The target is a DUF306 domain-containing protein from Photobacterium.

Target sequence: MKKILLSTLLLTSLLTGCSSSPKDAAALPSTWAVMAIDGHSEPVDALPKQPELVIDNNLTVTYHGCNTLKGKLTLTGPNLLTKNLASTRKMCIQNEQAIVDGFVKRMLTGPSDYLVNQNTLIISSERHTVTFKKVK

Starting minibinder sequence: SSERDVRLEREFDAGLERIAAEARTNEERERRMRAHFDRFVAENGIDRNFAQFLGRKMMKAFERARRRAAAQ

Co-folded model of the target and the binder:
């Protein structure tokens, strides 16, 4: 009974107390290198160059992969989405480049949950997660 | 570290997927997912902000599994 009551209070407090913290949103402007897809770095390690997601102080997002994606982030509580997401249409020499671009495009299209934990940015849909590491 | 965060998120999701596949009722699914969350947060020393993120993942996973069960 004590364990169940404590667990219920903790979970309820977490779910009712907060959307994504203002600290997370304030930390989004930065350059973020893609490091993992669904918890695995192998798809990214296979690339000739680590793709980067650049978010500026106006929440303009630009992704630099095989193709370039650009748009404007909208933040709604714990979620992000990108309005007017535009993409170049280059043929990618390696299939892995197109695959990683596709995951990033899906995450940015949203709505997606996001978390900033120090130098880590995690963007997650119902089925997929892309993890980024802050570039110095 | 970012590597730790990647591993934790992956491990947490794998537990939710296992429970979604195994539980036979919505009551069992909810109970086991809550227990998994509580145990995972405690065992890994997960801070409040990360725990809230995982909690939202848990709620989405429960709703997804509930919708799938209702469609059967």
């Amino acid at each position: 009974m004590k364990k169940i009551l404590l667990s219920t209070l903790l979970l309820t407090s977490l779910l009712t107390g907060c959307s994504s913290s203002p600290k997370d949103a304030a930390a989004l402007p930065s350059t973020w290198a893609v490091m993992a897809i669904d918890g695995h770095s192998e798809p990214v390690d296979a690339l000739p160059k680590q793709p980067e997601l650049v978010i500026d102080n106006n929440l303009t997002v630009t992704y630099h992969g095989c193709n370039t994606l650009k748009g404007k982030l909208t933040l709604t509580g714990p979620n992000l989405l990108t309005k007017n997401l535009a993409s170049t249409r280059k043929m990618c020499i390696q299939n892995e480049q197109a695959i990683v671009d596709g995951f990033v495009k899906r995450m940015l299209t949203g709505p997606s949950d996001y978390l900033v934990n120090q130098n880590t940015l995690i963007i997650s849909s119902e089925r997929h997660t892309v993890t980024f590491k802050k570039v110095k | 570290s970012s590597e730790r965060d990647v591993r934790l998120e992956r491990e947490f999701d794998a537990g939710l997927e296992r429970i979604a596949a195994e539980a036979r009722t919505n009551e069992e699914r909810e109970r086991r997912m809550r227990a998994h969350f509580d145990r995972f947060v405690a065992e890994n020393g997960i801070d409040r902000n990360f725990a809230q993120f995982l909690g939202r993942k848990m709620m989405k996973a429960f709703e997804r599994a509930r919708r799938r069960a209702a469609a059967q």

All structures and changes in binding described here are computed predictions, not laboratory measurements.

## Trial 1: F37L+R66V

F37L+R66V ranks far higher than the starting design and becomes the parent, the design on which further substitutions are made. In binder helix 2, Phe37 rests against target Leu14, whereas the smaller Leu37 has no lasting partner. Position 66, in helix 3, has none before or after. Elsewhere, binder Asp5 gains packing against target Thr120, and binder Glu30 against target Leu10. The benefit may be indirect, and neither substitution can be credited alone.

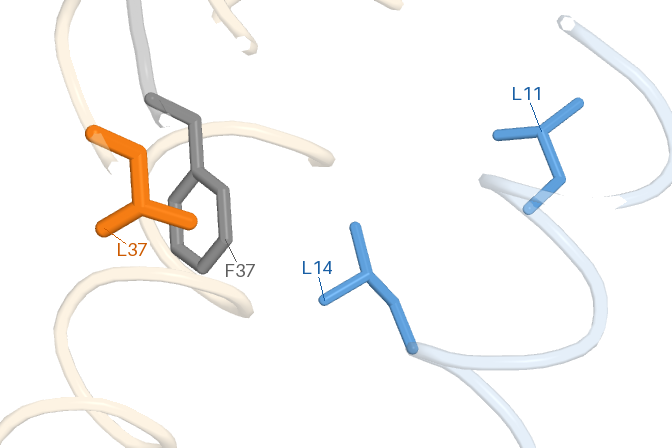
F37L near target Leu11 and Leu14, with the old side chain in gray, the new one in orange and target residues in blue. These views use one predicted model apiece and draw its polar contacts as dashes; the text goes by what most predictions agree on, which may be fewer bonds.

## Trial 2: E30Y+G55A

The calculation strongly disfavors E30Y+G55A. In the parent, Glu30 of helix 2 lies against target Leu10, while Gly55 of helix 3 makes no persistent contact with the target. Both substitutions add bulk, but the variant cannot be placed reliably on the target, so there are no new contacts to show which is responsible.

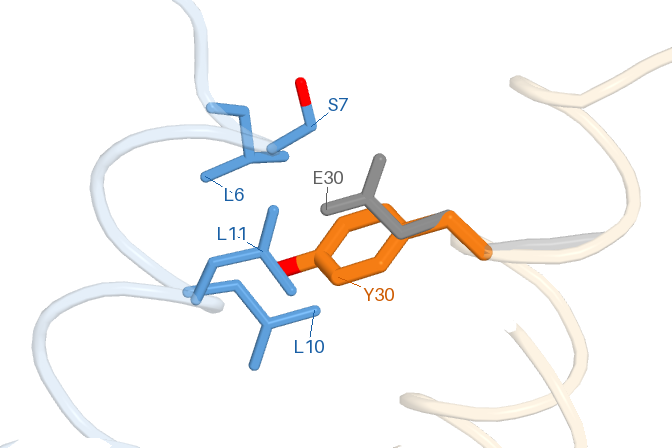
E30Y overlaid on the parent's pose, with target Leu6, Ser7, Leu10 and Leu11.

## Trial 3: E30Y

On its own, E30Y also ranks far lower than the parent. Tyrosine might seem a better partner than glutamate for the nonpolar target Leu10, yet no well-defined complex emerges. This substitution is thus damaging without G55A. The ring may be too bulky, or the lost charge may matter to the binder itself; the contacts do not decide the point.

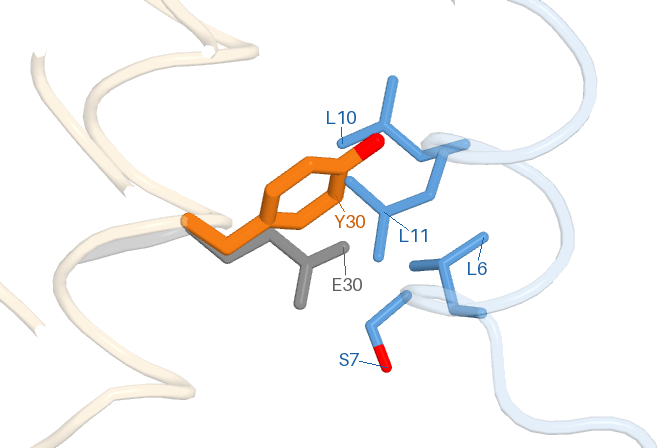
The single substitution E30Y in the parent's pose, beside target Leu6, Ser7, Leu10 and Leu11.

## Trial 4: G55M+K60Q

G55M+K60Q is predicted to be highly deleterious. Binder Lys60, in helix 3, forms a salt bridge with target Asp113 that neutral glutamine cannot reproduce. Methionine meanwhile introduces a long side chain where Gly55 has none. The variant's placement is uncertain, and either lost charge pairing or crowding could be the cause.

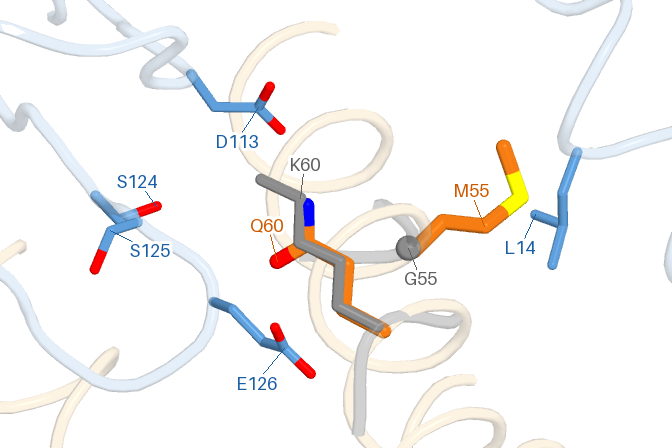
K60Q and G55M overlaid on the parent's pose, with target Leu14, Asp113, Ser124 and Glu126.

## Trial 5: R10T+Q52F

With R10T+Q52F, the design ranks far lower. Arg10, in binder helix 1, hydrogen-bonds to the backbone of target Gly39 and lies along that residue and His40, a loop that threonine is probably too short to reach. In helix 3, Gln52 touches target Cys18, and phenylalanine replaces its polar amide with a rigid ring. No dependable arrangement is predicted, and the two effects cannot be separated.

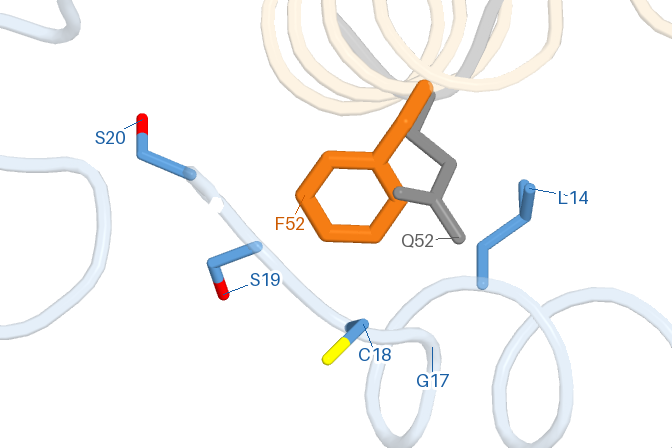
Q52F in the parent's pose, near target Leu14 and the stretch from Gly17 to Ser20.

## Trial 6: N49K

N49K is strongly disfavored by the calculation. Asn49, in binder helix 3, hydrogen-bonds to target Asp24. Lys49 forms a salt bridge with that aspartate, packs against it and target Leu115, and hydrogen-bonds to the backbone of target Val116. These apparently attractive contacts do not explain the result. One possibility is that confining a long, charged side chain and stripping away its water costs more than the new interactions return.

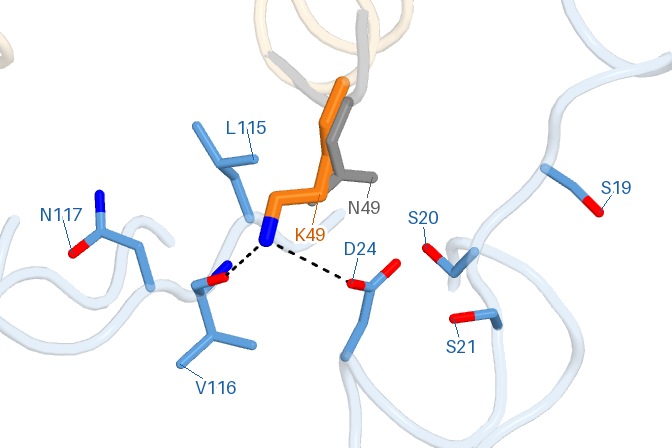
N49K among target Ser20, Asp24, Leu115 and Val116.

## Trial 7: V6I+E30Y

V6I+E30Y ranks far below the parent. Val6, in binder helix 1, nestles among target Met35, Ala36, Gly39 and Thr131, where isoleucine would need room for one more carbon. The variant has no clear binding mode. Since E30Y alone has a similar effect, the trial says little about isoleucine at position 6.

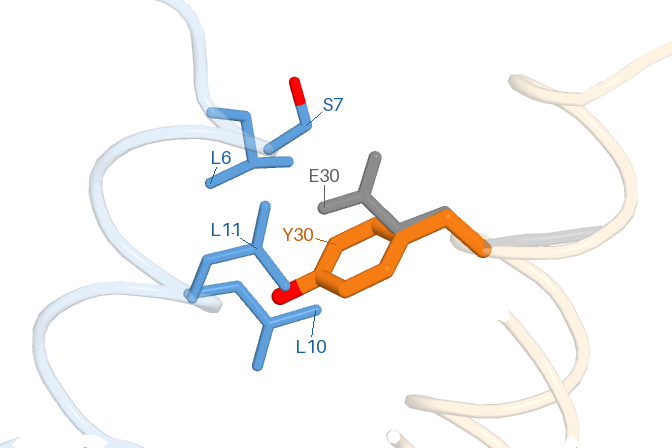
E30Y from the double variant, laid onto the parent's pose near target Leu6, Ser7, Leu10 and Leu11.

## Trial 8: D5N+R56Y

The pair D5N+R56Y is predicted to be severely deleterious. Binder Asp5, in helix 1, hydrogen-bonds to target Asn117 and Thr120. Binder Arg56, in helix 3, leans on target Pro78 and forms a salt bridge with target Asp113. Each substitution removes a charge from a polar contact, which may be why the complex becomes ill-defined, but their shares are unknown.

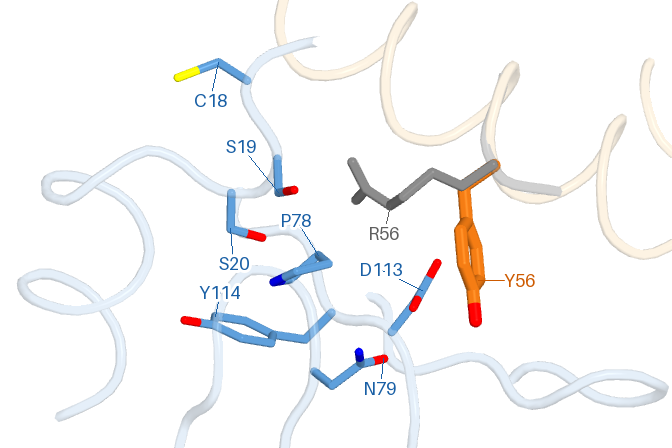
R56Y overlaid on the parent's pose, with target Ser19, Pro78, Asp113 and Tyr114.

## Trial 9: S2P

S2P is favored by the calculation and is carried into the new parent. At the start of binder helix 1, Ser2 hydrogen-bonds to target Thr120 and the backbone of target Asn119. Pro2 gives up these bonds, keeps the packing against target Met35 and Lys133, and now rests on Asn119 instead of Thr120. Binder Glu30 also loses its contact with target Leu10. Proline is well accommodated at the start of a helix, and its rigid, nonpolar ring plausibly fits this surface well enough to outweigh the lost bonds.

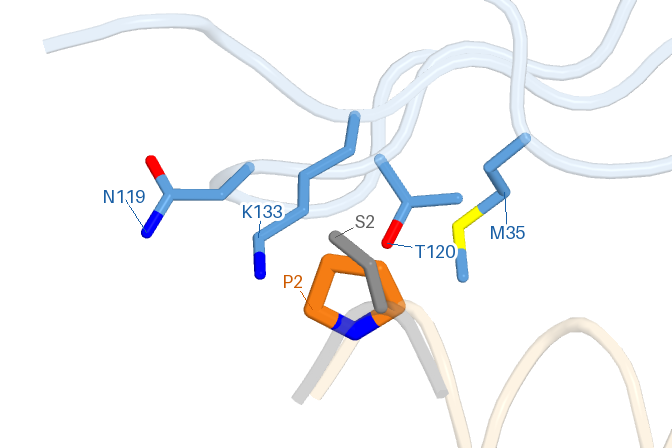
S2P beside target Met35, Asn119, Thr120 and Lys133.

## Trial 10: N49R+Q52W

N49R+Q52W ranks much lower than the new parent. Binder Asn49 hydrogen-bonds to target Asp24, and binder Gln52 in this parent touches target Leu14. The variant docks differently: Arg49 has no stable partner, while Trp52 lies against target Ile37, Asp38, His40 and Pro43 and hydrogen-bonds to Asp38. The tryptophan's contacts belong to another binding mode and apparently do not compensate for leaving the original one.

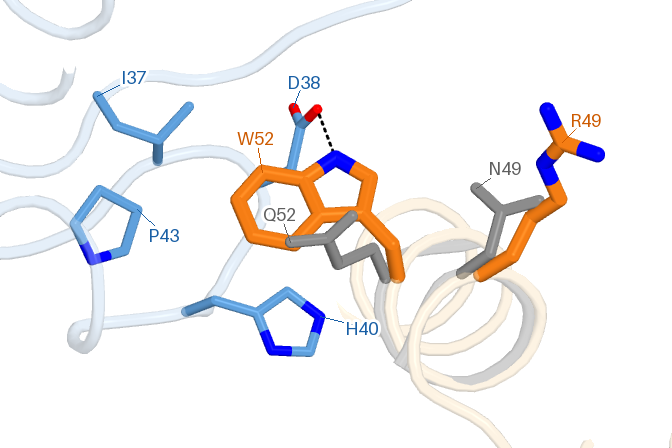
Q52W and N49R with target Ile37, Asp38, His40 and Pro43, the parent binder laid onto the variant's pose.

## Trial 11: R56D

The calculation heavily disfavors R56D. Binder Arg56 spans target Pro78 and Asp113, offering a long aliphatic stem and a positive charge. Aspartate is much shorter and would bring a negative charge toward Asp113. Lost packing and repulsion are both reasonable inferences, although the variant's position is too uncertain to confirm either.

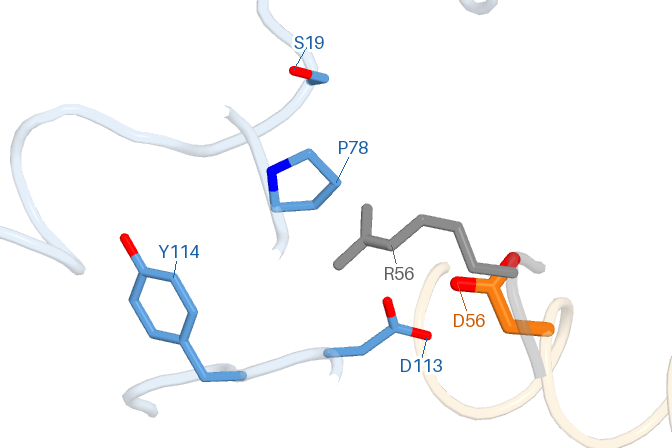
R56D with target Ser19, Pro78, Asp113 and Tyr114.

## Trial 12: R34M+K60H

R34M+K60H is predicted to be beneficial, and both substitutions pass into the parent. Position 34, in binder helix 2, makes no sustained target contact as either arginine or methionine. At position 60, the lysine's salt bridge to target Asp113 gives way to a hydrogen bond from histidine, and binder Arg56 loses its own salt bridge to that residue. A compact hydrogen-bonding partner may suit Asp113 here, though this trial does not separate the two substitutions.

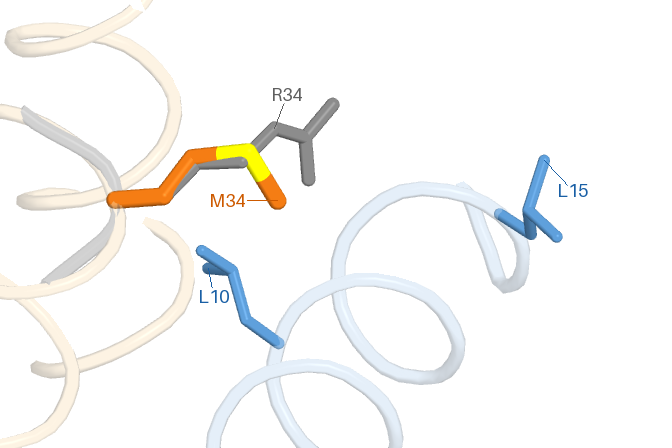
R34M with target Leu10 and Leu15.

## Trial 13: P2S+L37D

P2S+L37D ranks far lower. Serine removes the proline ring that meets target Met35, Asn119 and Lys133, reversing a favored change. Binder Leu37 has no regular target contact, but aspartate is a poorer helix former and could unsettle helix 2. The variant has no reliable placement, whereas earlier designs with Ser2 do, which casts suspicion on Asp37 without isolating it.

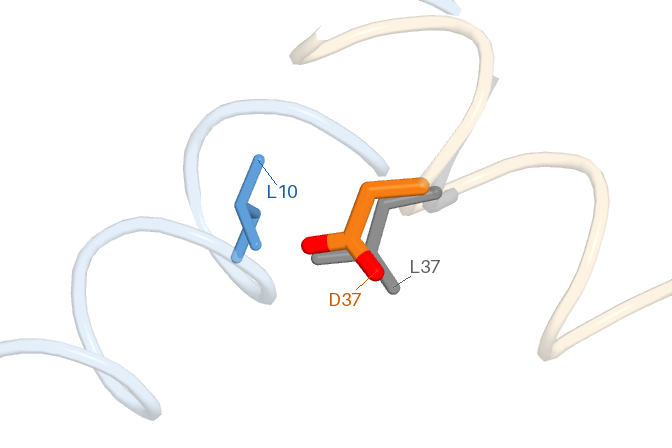
L37D overlaid on the parent's pose, with target Leu10.

## Trial 14: D5A+N49Q

D5A+N49Q is disfavored by the calculation. Ala5 only grazes target Thr120 and Ile122, forfeiting the aspartate's hydrogen bonds to target Asn117 and Thr120. Gln49 keeps the bond to target Asp24 but trades target Ser20 for Leu115 and the Val116 backbone. Along binder helix 3, Arg56 regains its salt bridge to target Asp113, His60 meets target Glu126, and Lys57 loses its bond to target Ser124. The lost hydrogen bonds may outweigh the gains, but neither substitution is tested alone.

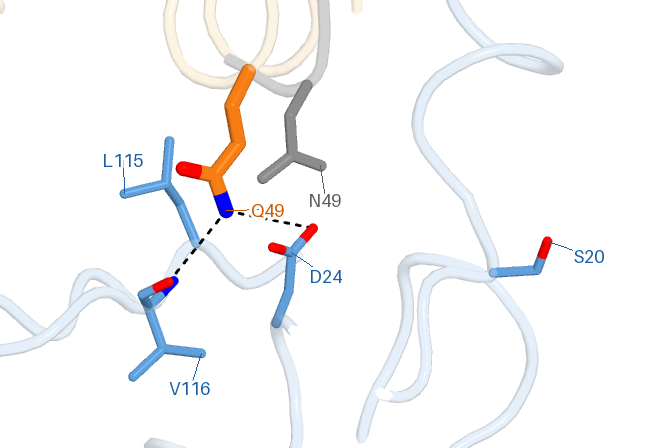
N49Q among target Ser20, Asp24, Leu115 and Val116.

## Trial 15: P2Q

P2Q is predicted to be strongly deleterious. The proline that sits against target Met35, Asn119 and Lys133 becomes a longer, flexible polar residue, and the complex is no longer well defined. Since serine supports a defined complex and proline improves on it, this position appears to prefer a compact side chain.

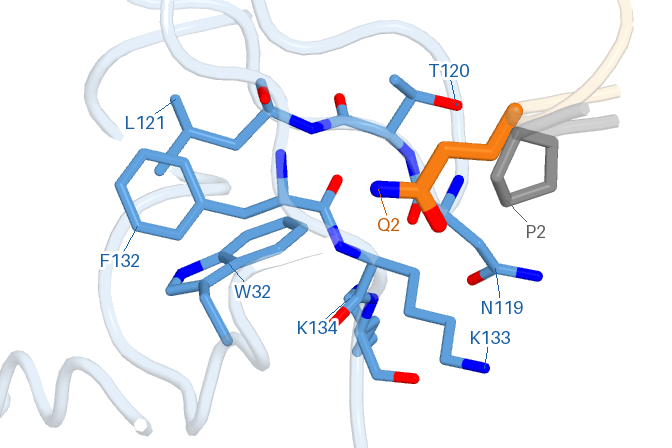
P2Q in the parent's pose, near target Trp32, Asn119, Thr120 and Lys133.

## Trial 16: H60K

The reversion H60K ranks far below the parent. The histidine's hydrogen bond to target Asp113 disappears, and lysine does not recover its earlier salt bridge. The binder shifts, separating its Asp5 from target Asn117, its Val6 from target Met35 and its Asn49 from target Ser20. His60 therefore matters in the presence of Met34. Because Lys60 does pair with Asp113 in designs carrying Arg34, the preference seems to depend on the rest of the binder.

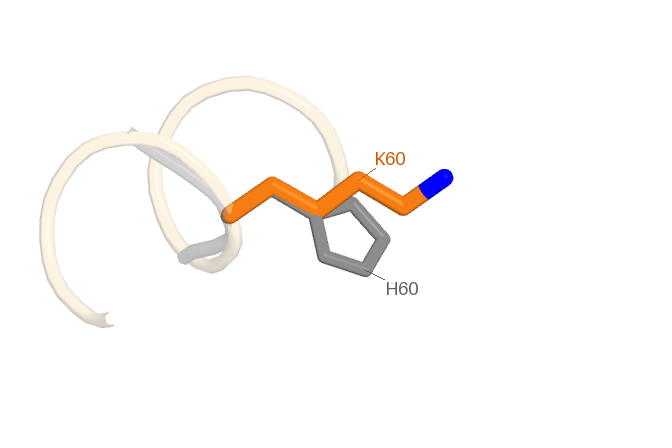
H60K with the parent binder laid onto the variant's pose and no target residue near enough to be drawn.

## Trial 17: R56F

R56F is strongly disfavored. In this parent, Arg56 packs against target Pro78 and Asp113 without a salt bridge, so a nonpolar replacement might seem harmless. Phenylalanine nevertheless leaves the binder without a trustworthy placement. Together with the tyrosine and aspartate variants, this suggests a need for a flexible, positively charged side chain near Asp113, even without direct pairing.

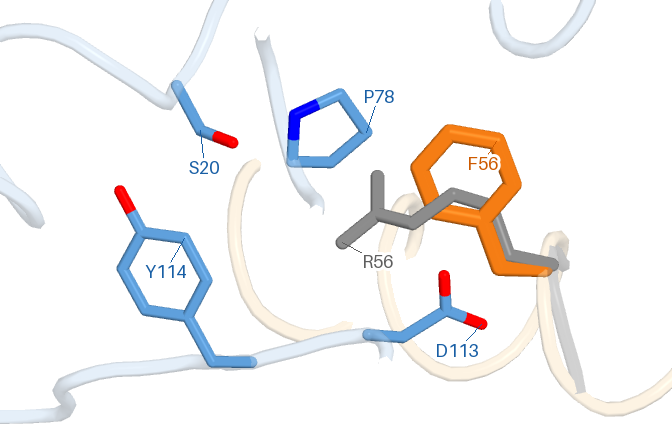
R56F overlaid on the parent's pose, with target Ser20, Pro78, Asp113 and Tyr114.

## Trial 18: R10L

The calculation ranks R10L far lower. Leucine offers nonpolar surface, but its side chain cannot replace the hydrogen bond from binder Arg10 to the backbone of target Gly39, and no convincing complex is predicted. Arginine's reach and hydrogen-bond donors probably both matter at this loop, in keeping with the variant containing R10T.

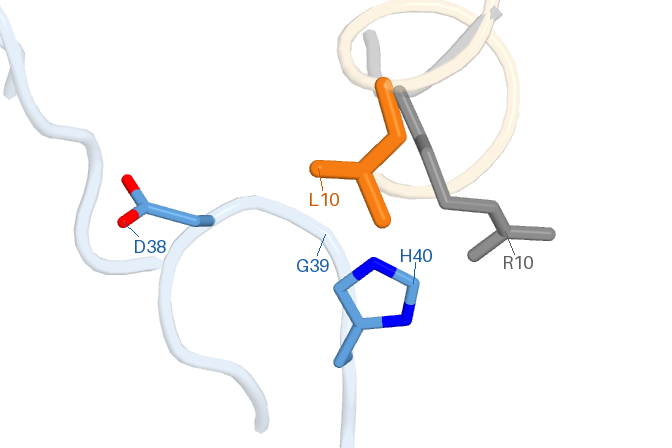
R10L in the parent's pose, beside target Asp38, Gly39 and His40.

## Trial 19: F53A+R64L

F53A+R64L is predicted to be highly deleterious. In binder helix 3, Phe53 covers target Asp113, Tyr114, Leu115, Ile122 and Ser124, a patch that alanine would leave largely bare. Binder Arg64 hydrogen-bonds to the backbone of target Glu126; leucine would lose that bond while removing a like charge near target Arg127. The variant's docking is unresolved, and the missing ring is a plausible but unproven cause.

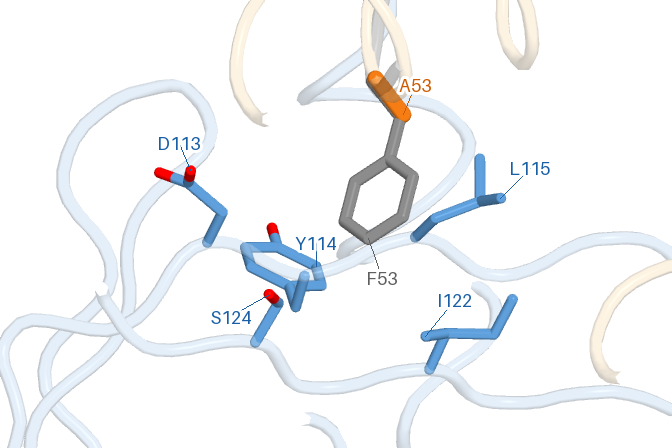
F53A overlaid on the parent's pose, with target Asp113, Tyr114, Leu115, Ile122 and Ser124.

## What the target favors

The best design is that of trial 12, carrying S2P+R34M+F37L+K60H+R66V. It ranks far higher than the start, and its interface is predicted with confidence.

Final sequence: SPERDVRLEREFDAGLERIAAEARTNEERERRMMAHLDRFVAENGIDRNFAQFLGRKMMHAFERAVRRAAAQ

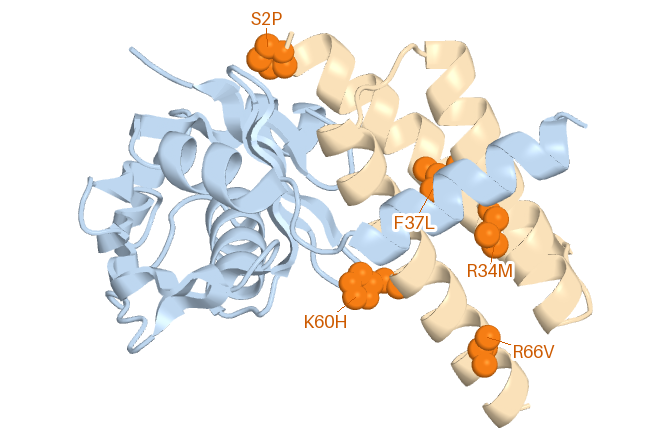
The final complex, with the target in pale blue, the binder in pale orange and side chains that differ from the start as orange spheres.

The predictions favor an interface carried by binder helices 1 and 3. On helix 1, they favor a compact proline at position 2 against target Met35, Asn119 and Lys133, and an arginine at position 10 reaching the backbone of target Gly39. Between these, binder Asp5 supplies hydrogen bonds to target Asn117 and Thr120, and binder Val6 supplies nonpolar packing, although neither is varied alone.

On helix 3, the favored choices are a short amide at position 49 for target Ser20 and Asp24, arginine at 56 beside target Pro78 and Asp113, and, alongside binder Met34, histidine at 60 for the same aspartate. The modelled interface also retains the aromatic Phe53 over target Leu115 and Ile122, with binder Lys57 bonding to target Ser124 and Thr129, and binder Arg64 and Arg67 engaging target Glu126.

The predictions argue against glutamine at binder position 2, leucine at 10, tyrosine at 30, longer side chains at 49, and acidic or aromatic ones at 56. Added contacts and salt bridges do not by themselves raise a design's rank, and the variants that move the binder out of its pose rank far lower.